Binding a loop and the adjoining strands of ribosomal protein bS6

A tyrosine on a loop, offering both an aromatic face and a hydroxyl, distinguishes this site on small ribosomal subunit protein bS6 from Chloroflexota. Beside it lie strands bearing a tryptophan, several aliphatic side chains and some charges. All structures and changes in binding described here come from computation, and none has been measured.

Target sequence: MDQIRKYELVMAITPMSNEDEINSVLEKIESYINKNGGELTERDNWGIKRLSYPIQKSNEGNYVRTLFSLQASAVKELEVMLNLTEEVLLHMVSKV

Starting design, a 72-residue minibinder: EFNIDFSKLSPEEDFDKEIRKAYEEVKSGKPDVGYLKKIYKLFLKKVKDKQARKIYAIQLFHLFQLAVELNQ

Predicted complex (target, then binder):
Amino acid sequence: MDQIRKYELVMAITPMSNEDEINSVLEKIESYINKNGGELTERDNWGIKRLSYPIQKSNEGNYVRTLFSLQASAVKELEVMLNLTEEVLLHMVSKV
Amino acid sequence: EFNIDFSKLSPEEDFDKEIRKAYEEVKSGKPDVGYLKKIYKLFLKKVKDKQARKIYAIQLFHLFQLAVELNQ
Repeated sequence: MDQIRKYELVMAITPMSNEDEINSVLEKIESYINKNGGELTERDNWGIKRLSYPIQKSNEGNYVRTLFSLQASAVKELEVMLNLTEEVLLHMVSKV
Repeated sequence: EFNIDFSKLSPEEDFDKEIRKAYEEVKSGKPDVGYLKKIYKLFLKKVKDKQARKIYAIQLFHLFQLAVELNQ
């Protein structure tokens, strides 16, 4: 029924987060992926980039790109989890 | 100049301003979803850097979502 597929997550994390808070977000995401049949395969830190408009009073975001595998049925809940994570200003999950 | 792909060119400057304008319209409660789609098509033609494309795409999708939510 459910297939493992490859995805890309790009997200902007508030620059107000310290390293421990950033790592906590990343660990939560990786834990969810592992729990749902997947595996994180790459992580690429793009660094602080300017936003075209303010989000949560921030004019910048700390961009992280993650490649991973995951059960296709689990992607929607990942997106919900990201929407509920205050440190994450923006996110986009795309099939690779 | 090497380090700032999305702020480097006139087309990217114009695109950044268009995104900001769309944000102000959404914030004011009168979003135009058709305009957002037009901006996205223009972005696909004008922004070639892969990283920059994703950075702008994420922001546009966020504005699209806000516009839909505010319309009902």

The binder's first helix lies against the target loop around Ser52 and Tyr53. Its third helix runs from that loop across the strands carrying target Glu8, Val10, Trp46 and Leu90 to Met92. Each step makes substitutions in the binder and is compared with the baseline, the best design so far.

Tyr23→Met + Gln59→Met is predicted to bind far more weakly, and yields no reliable complex. In the baseline, Tyr23 rests on target Tyr53 and Pro54, while Gln59 hydrogen-bonds to the side chain and backbone of target Ser52. Methionine cannot replace these polar bonds, a plausible cause of the loss.

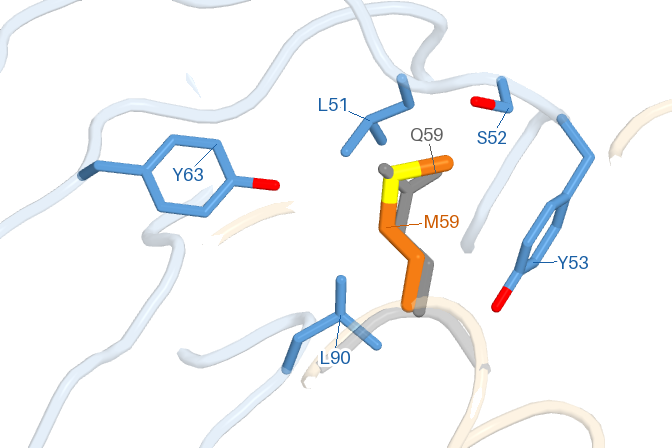
Gln59→Met overlaid on the baseline pose near target Leu51, Ser52 and Tyr53, with the old side chain gray, the new one orange and the target's residues blue. These views use one predicted model apiece and draw its polar contacts as dashes; the text follows the consensus of the predictions, so the two can differ.

With Arg20→Gln + Tyr56→Phe, computed binding is essentially unchanged, and the baseline stays. Position 20 moves its contact from target Tyr53 to Ser52, and either ring at 56 only grazes Ser52. Neither the arginine's charge nor the tyrosine's hydroxyl seems necessary.

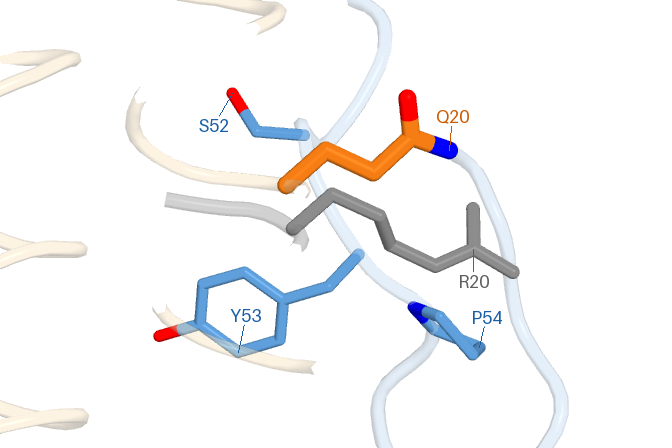
Arg20→Gln beside target Ser52, Tyr53 and Pro54.

Asp16→Tyr + Leu63→Asn is expected to be a weaker binder. The aspartate's salt bridge to target Arg50 and hydrogen bond to Ser52 give way to packing on both and a bond to the Arg50 backbone. Asn63 still meets target Tyr53, but a polar amide probably covers the ring less well than leucine. Elsewhere, binder Tyr23 loses target Pro54, and binder Gln51 its bond to target Lys49.

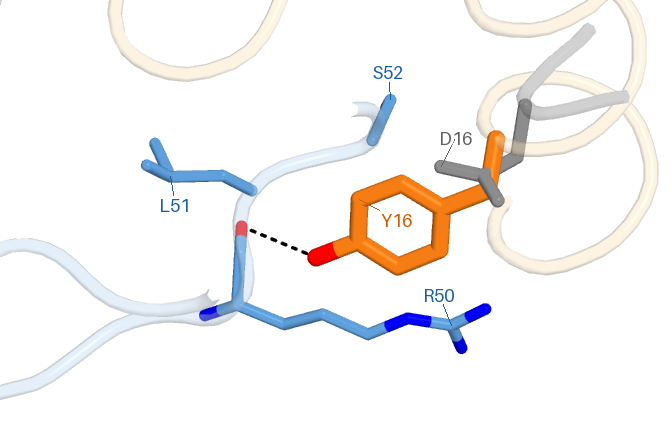
Asp16→Tyr beside target Arg50, Leu51 and Ser52.

Gln51→Gly + Lys54→Tyr, in the third helix, also scores below the baseline. Glycine gives up the bond to target Lys49 and most of the contact with Trp46. Tyr54 reaches target Met92 but replaces the salt bridge to Glu8 with a neutral hydrogen bond, and binder Lys50 now lies near the like charge of target Arg65. The added packing apparently cannot repay these costs.

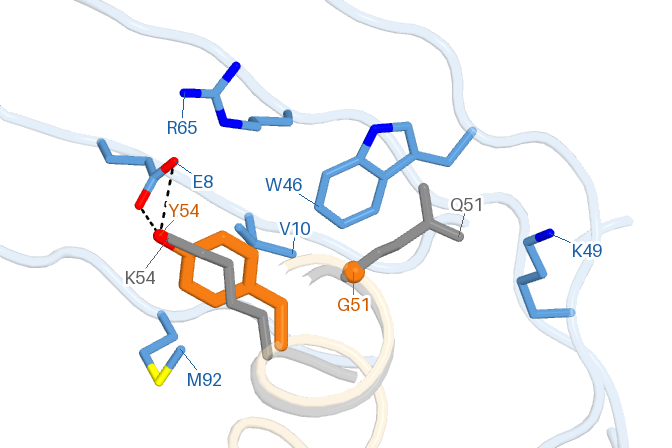
Lys54→Tyr + Gln51→Gly with target Glu8, Val10, Trp46 and Lys49.

Ile58→Val + Gln59→Glu is predicted to bind more tightly and becomes the baseline. The smaller valine keeps isoleucine's contacts with target Val10, Leu90, His91 and Met92. Glu59 retains the hydrogen bonds to target Ser52 and Tyr53, and packs against Ser52 in place of Leu51. A carboxylate may accept bonds from this loop better than an amide of equal length, although the substitutions are not tested separately.

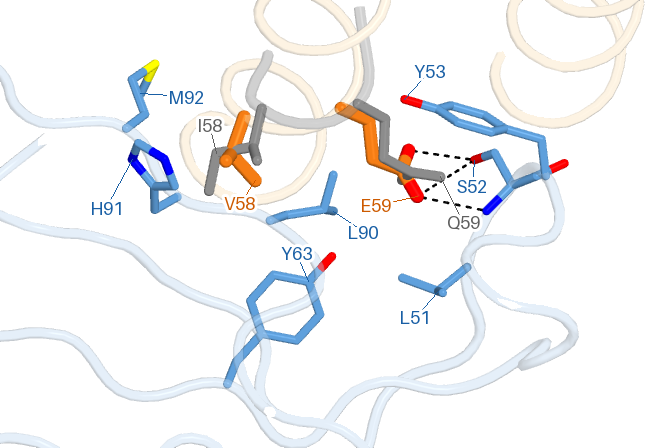
Gln59→Glu + Ile58→Val with target Ser52, Tyr53, Leu90 and Met92.

Computed binding goes down sharply with Arg20→Asn + Ala57→Gln + Glu59→Asp + Phe61→Leu, and the binder cannot be placed with confidence. Aspartate keeps the charge but may be too short to reach target Ser52. Both Ala57 and Phe61 had packed on target Met92, and Arg20 on Tyr53, so length at 59 is only one candidate explanation.

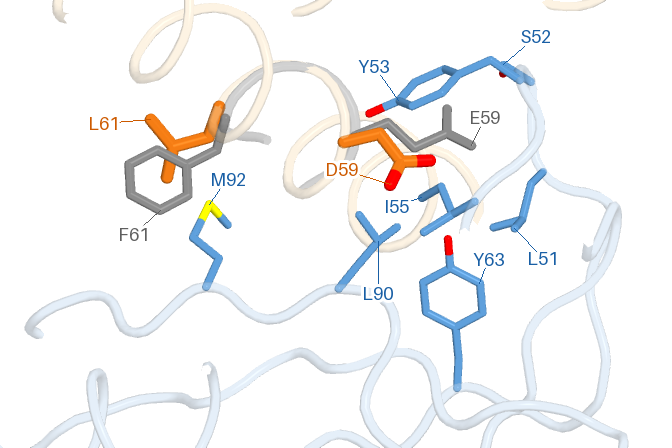
Glu59→Asp + Phe61→Leu overlaid on the baseline pose near target Ser52, Tyr53 and Met92.

Tyr23→Gln + His62→Asp is predicted to be severely damaging, again without a dependable structure. Baseline His62 hydrogen-bonds to target Tyr53 and nestles against that ring and target Ile55 and Leu90. Aspartate would bring a charge into these largely nonpolar surroundings, while Gln23 removes an aromatic partner of the same tyrosine.

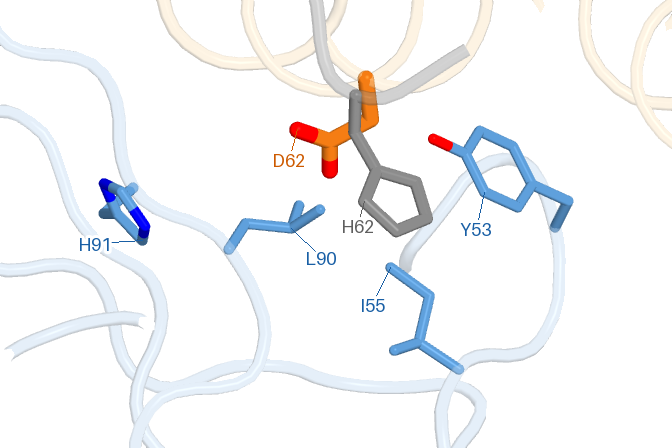
His62→Asp overlaid on the baseline pose among target Tyr53, Ile55, Leu90 and His91.

Asp16→Arg + Glu59→Arg scores far below the baseline and leaves the binding mode unresolved. Both acids had hydrogen-bonded to target Ser52. Arginine is a bulky donor, probably ill suited to replace an acceptor at 59, and the target already carries positive charge nearby at Lys49 and Arg50.

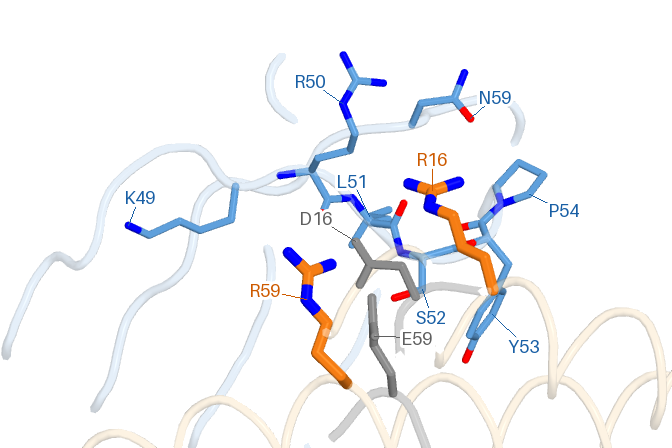
Glu59→Arg + Asp16→Arg overlaid on the baseline pose along target Lys49 to Pro54.

A much weaker binder is expected from Arg20→Phe + Tyr35→Lys + Ile55→Asn + Val58→Ala, for which no trustworthy complex emerges. Arg20 had touched target Tyr53, and Tyr35 had no stable contact. The likelier trouble is on the strands, where binder Ile55 had covered target Trp46, Lys49 and Tyr63, and Val58 the patch around Val10. Making one polar and the other smaller would thin this hydrophobic layer.

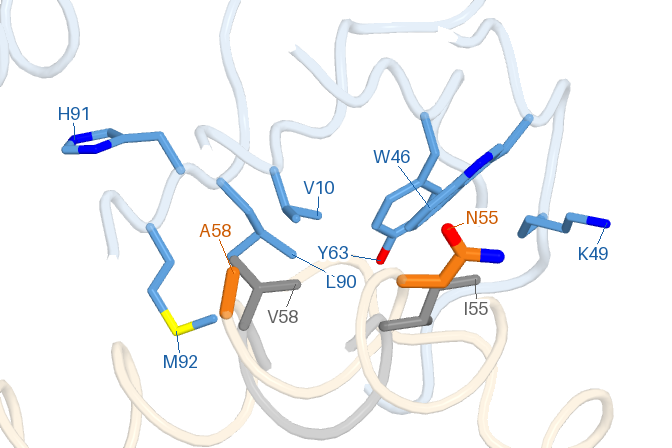
Val58→Ala + Ile55→Asn overlaid on the baseline pose over target Val10, Trp46, Tyr63 and Leu90.

For Arg20→Lys + Glu59→Lys, computed binding falls steeply and the pose is uncertain. The change at 20 is conservative, and glutamine was accepted there earlier. Suspicion therefore falls on Lys59, whose positive amine cannot accept hydrogen bonds from target Ser52.

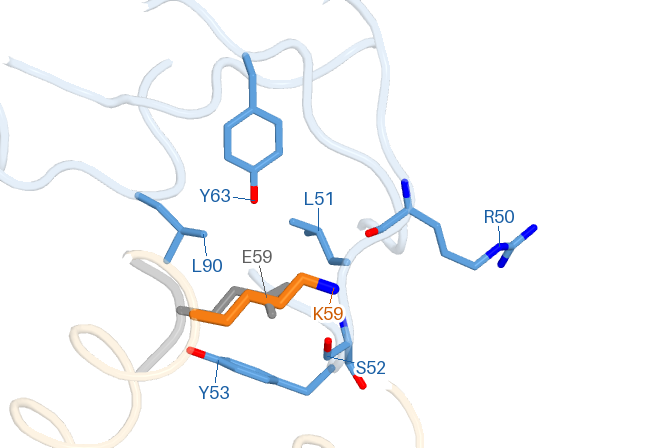
Glu59→Lys overlaid on the baseline pose near target Arg50, Ser52 and Tyr53.

Asp16→Leu + Ile19→Val is predicted to bind much more weakly. The binder shifts, and neither new residue holds a contact, whereas Asp16 had bonded to target Ser52 and Ile19 had packed on Ser52 and Tyr53. Binder Arg20 also leaves target Tyr53, and binder Gln51 loses its bond to target Lys49. Valine may be too short to brace the first helix against the loop.

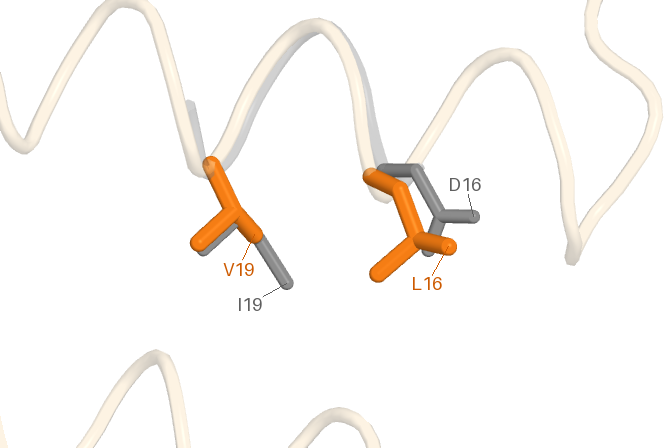
Ile19→Val + Asp16→Leu, with the old binder overlaid on the new pose and no target residue near enough to draw.

Asp16→Glu + Gln51→Lys + Lys54→Glu + Leu63→Arg is expected to be a far weaker binder, with no credible placement. In the baseline pose, Glu54 would face target Glu8, turning a salt bridge into repulsion, and Lys51 would confront target Lys49. Arg63 would also put a charge where leucine covers target Tyr53. Any of these could contribute.

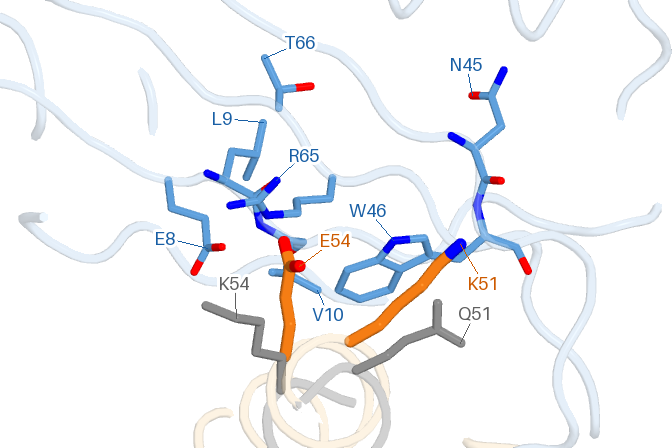
Lys54→Glu + Gln51→Lys overlaid on the baseline pose near target Glu8, Trp46 and Arg65.

Asp16→Lys + Ile19→Leu + Tyr23→Leu + Ala57→Gly scores above the baseline and replaces it. Lys16 packs on target Ser52 without the aspartate's hydrogen bond, while binder Arg20 leaves target Tyr53 to bond with the Ser52 backbone. Leu19 keeps isoleucine's contacts, Leu23 holds target Tyr53 but not Pro54, and Gly57 scarcely reaches Met92. Binder Lys54 also moves clear of target Arg65. The gain cannot be assigned to one substitution, but an acid at 16 and a ring at 23 are evidently dispensable here.

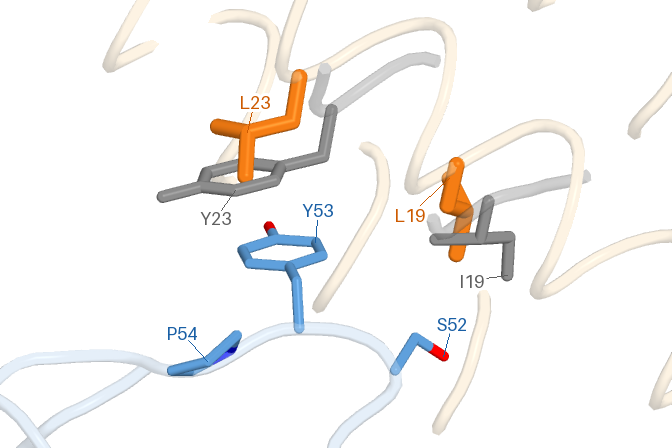
Ile19→Leu + Tyr23→Leu against target Ser52, Tyr53 and Pro54.

Computed binding goes down with Leu23→Tyr + Tyr40→Lys. The restored tyrosine regains target Pro54, and binder Lys16 bonds to the target Arg50 backbone. However, binder Leu19 loses target Tyr53, and Arg20 trades its Ser52 bond for packing on that ring. The larger residue may disturb its neighbours' fit, though position 40, away from the interface, could act through the binder's fold.

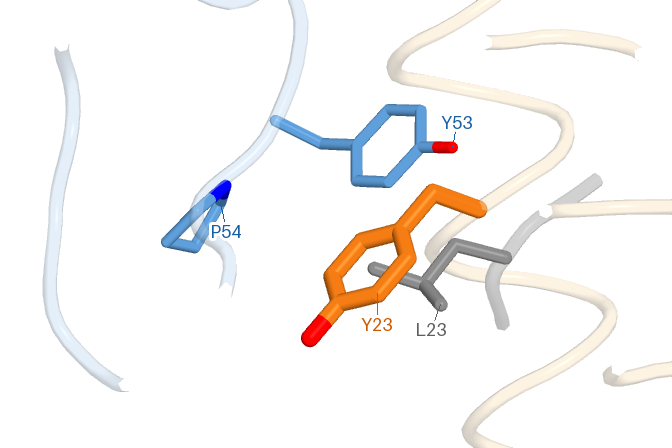
Leu23→Tyr beside target Tyr53 and Pro54.

Gln51→Ile + His62→Asn is predicted to be highly damaging, and gives no convincing complex. Isoleucine cannot keep the glutamine's hydrogen bond to target Lys49. Asparagine can form hydrogen bonds but, like aspartate before it, lacks the ring that seems to fill the space between target Tyr53, Ile55 and Leu90.

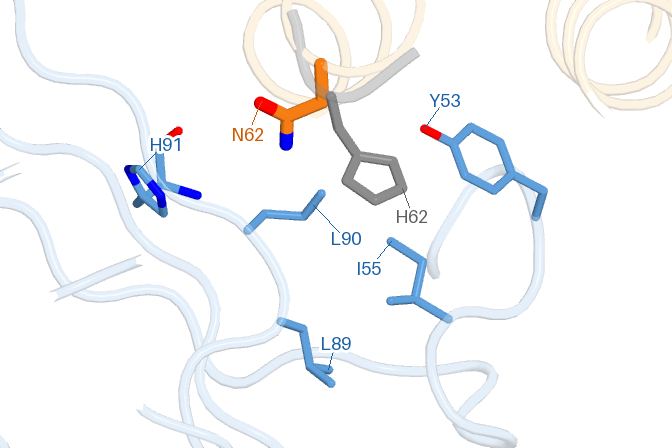
His62→Asn overlaid on the baseline pose among target Tyr53, Ile55 and Leu90.

Leu23→Ser + Lys54→Leu + Gly57→Ala + Glu59→Phe scores far below the baseline, with its placement in doubt. Leu54 cannot pair with target Glu8, Phe59 has no polar side chain for Ser52, and Ser23 offers little cover for Tyr53. Alanine at 57 occurred in earlier baselines and is the least likely cause.

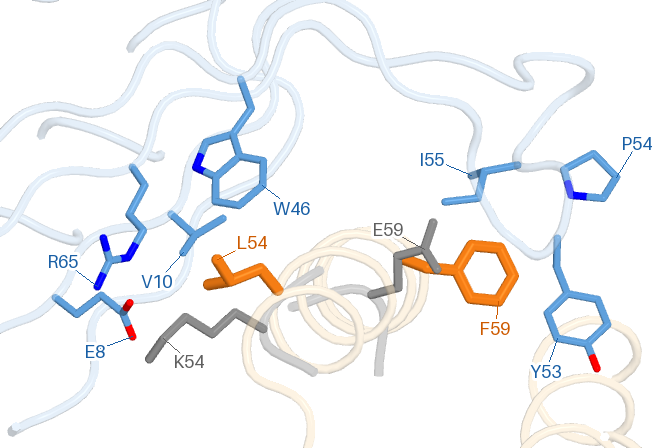
Glu59→Phe + Lys54→Leu with target Glu8, Trp46 and Tyr53.

The best design combines Ile58→Val + Gln59→Glu with Asp16→Lys + Ile19→Leu + Tyr23→Leu + Ala57→Gly. It is predicted to bind more tightly than the starting design, and its interface is modelled with confidence.

Final design: EFNIDFSKLSPEEDFKKELRKALEEVKSGKPDVGYLKKIYKLFLKKVKDKQARKIYGVELFHLFQLAVELNQ

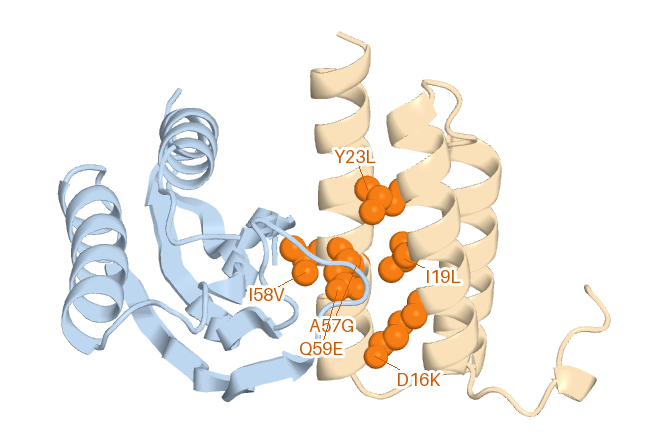
The whole final complex, with the target pale blue, the binder pale orange and side chains that differ from the start as orange spheres.

Substitutions always came in groups, so preferences at single positions remain inferences. At the target loop, the predictions favor glutamate at binder position 59, or glutamine, to hydrogen-bond with Ser52. They favor surrounding target Tyr53 with histidine at 62 and leucines at 19, 23 and 63. On the strands, they favor branched hydrophobic residues at binder positions 55 and 58 and phenylalanine at 61, covering target Trp46, Val10, Leu90 and Met92. Binder Lys54 pairs with target Glu8, and binder Gln51 with target Lys49.

Positions 16, 20, 56 and 57 allow some variation. The predictions argue against shorter, basic or nonpolar residues at 59, small polar ones at 62, loss of the positive charge at 54, and any stripping of the hydrophobic cover over the target's tyrosine and strands.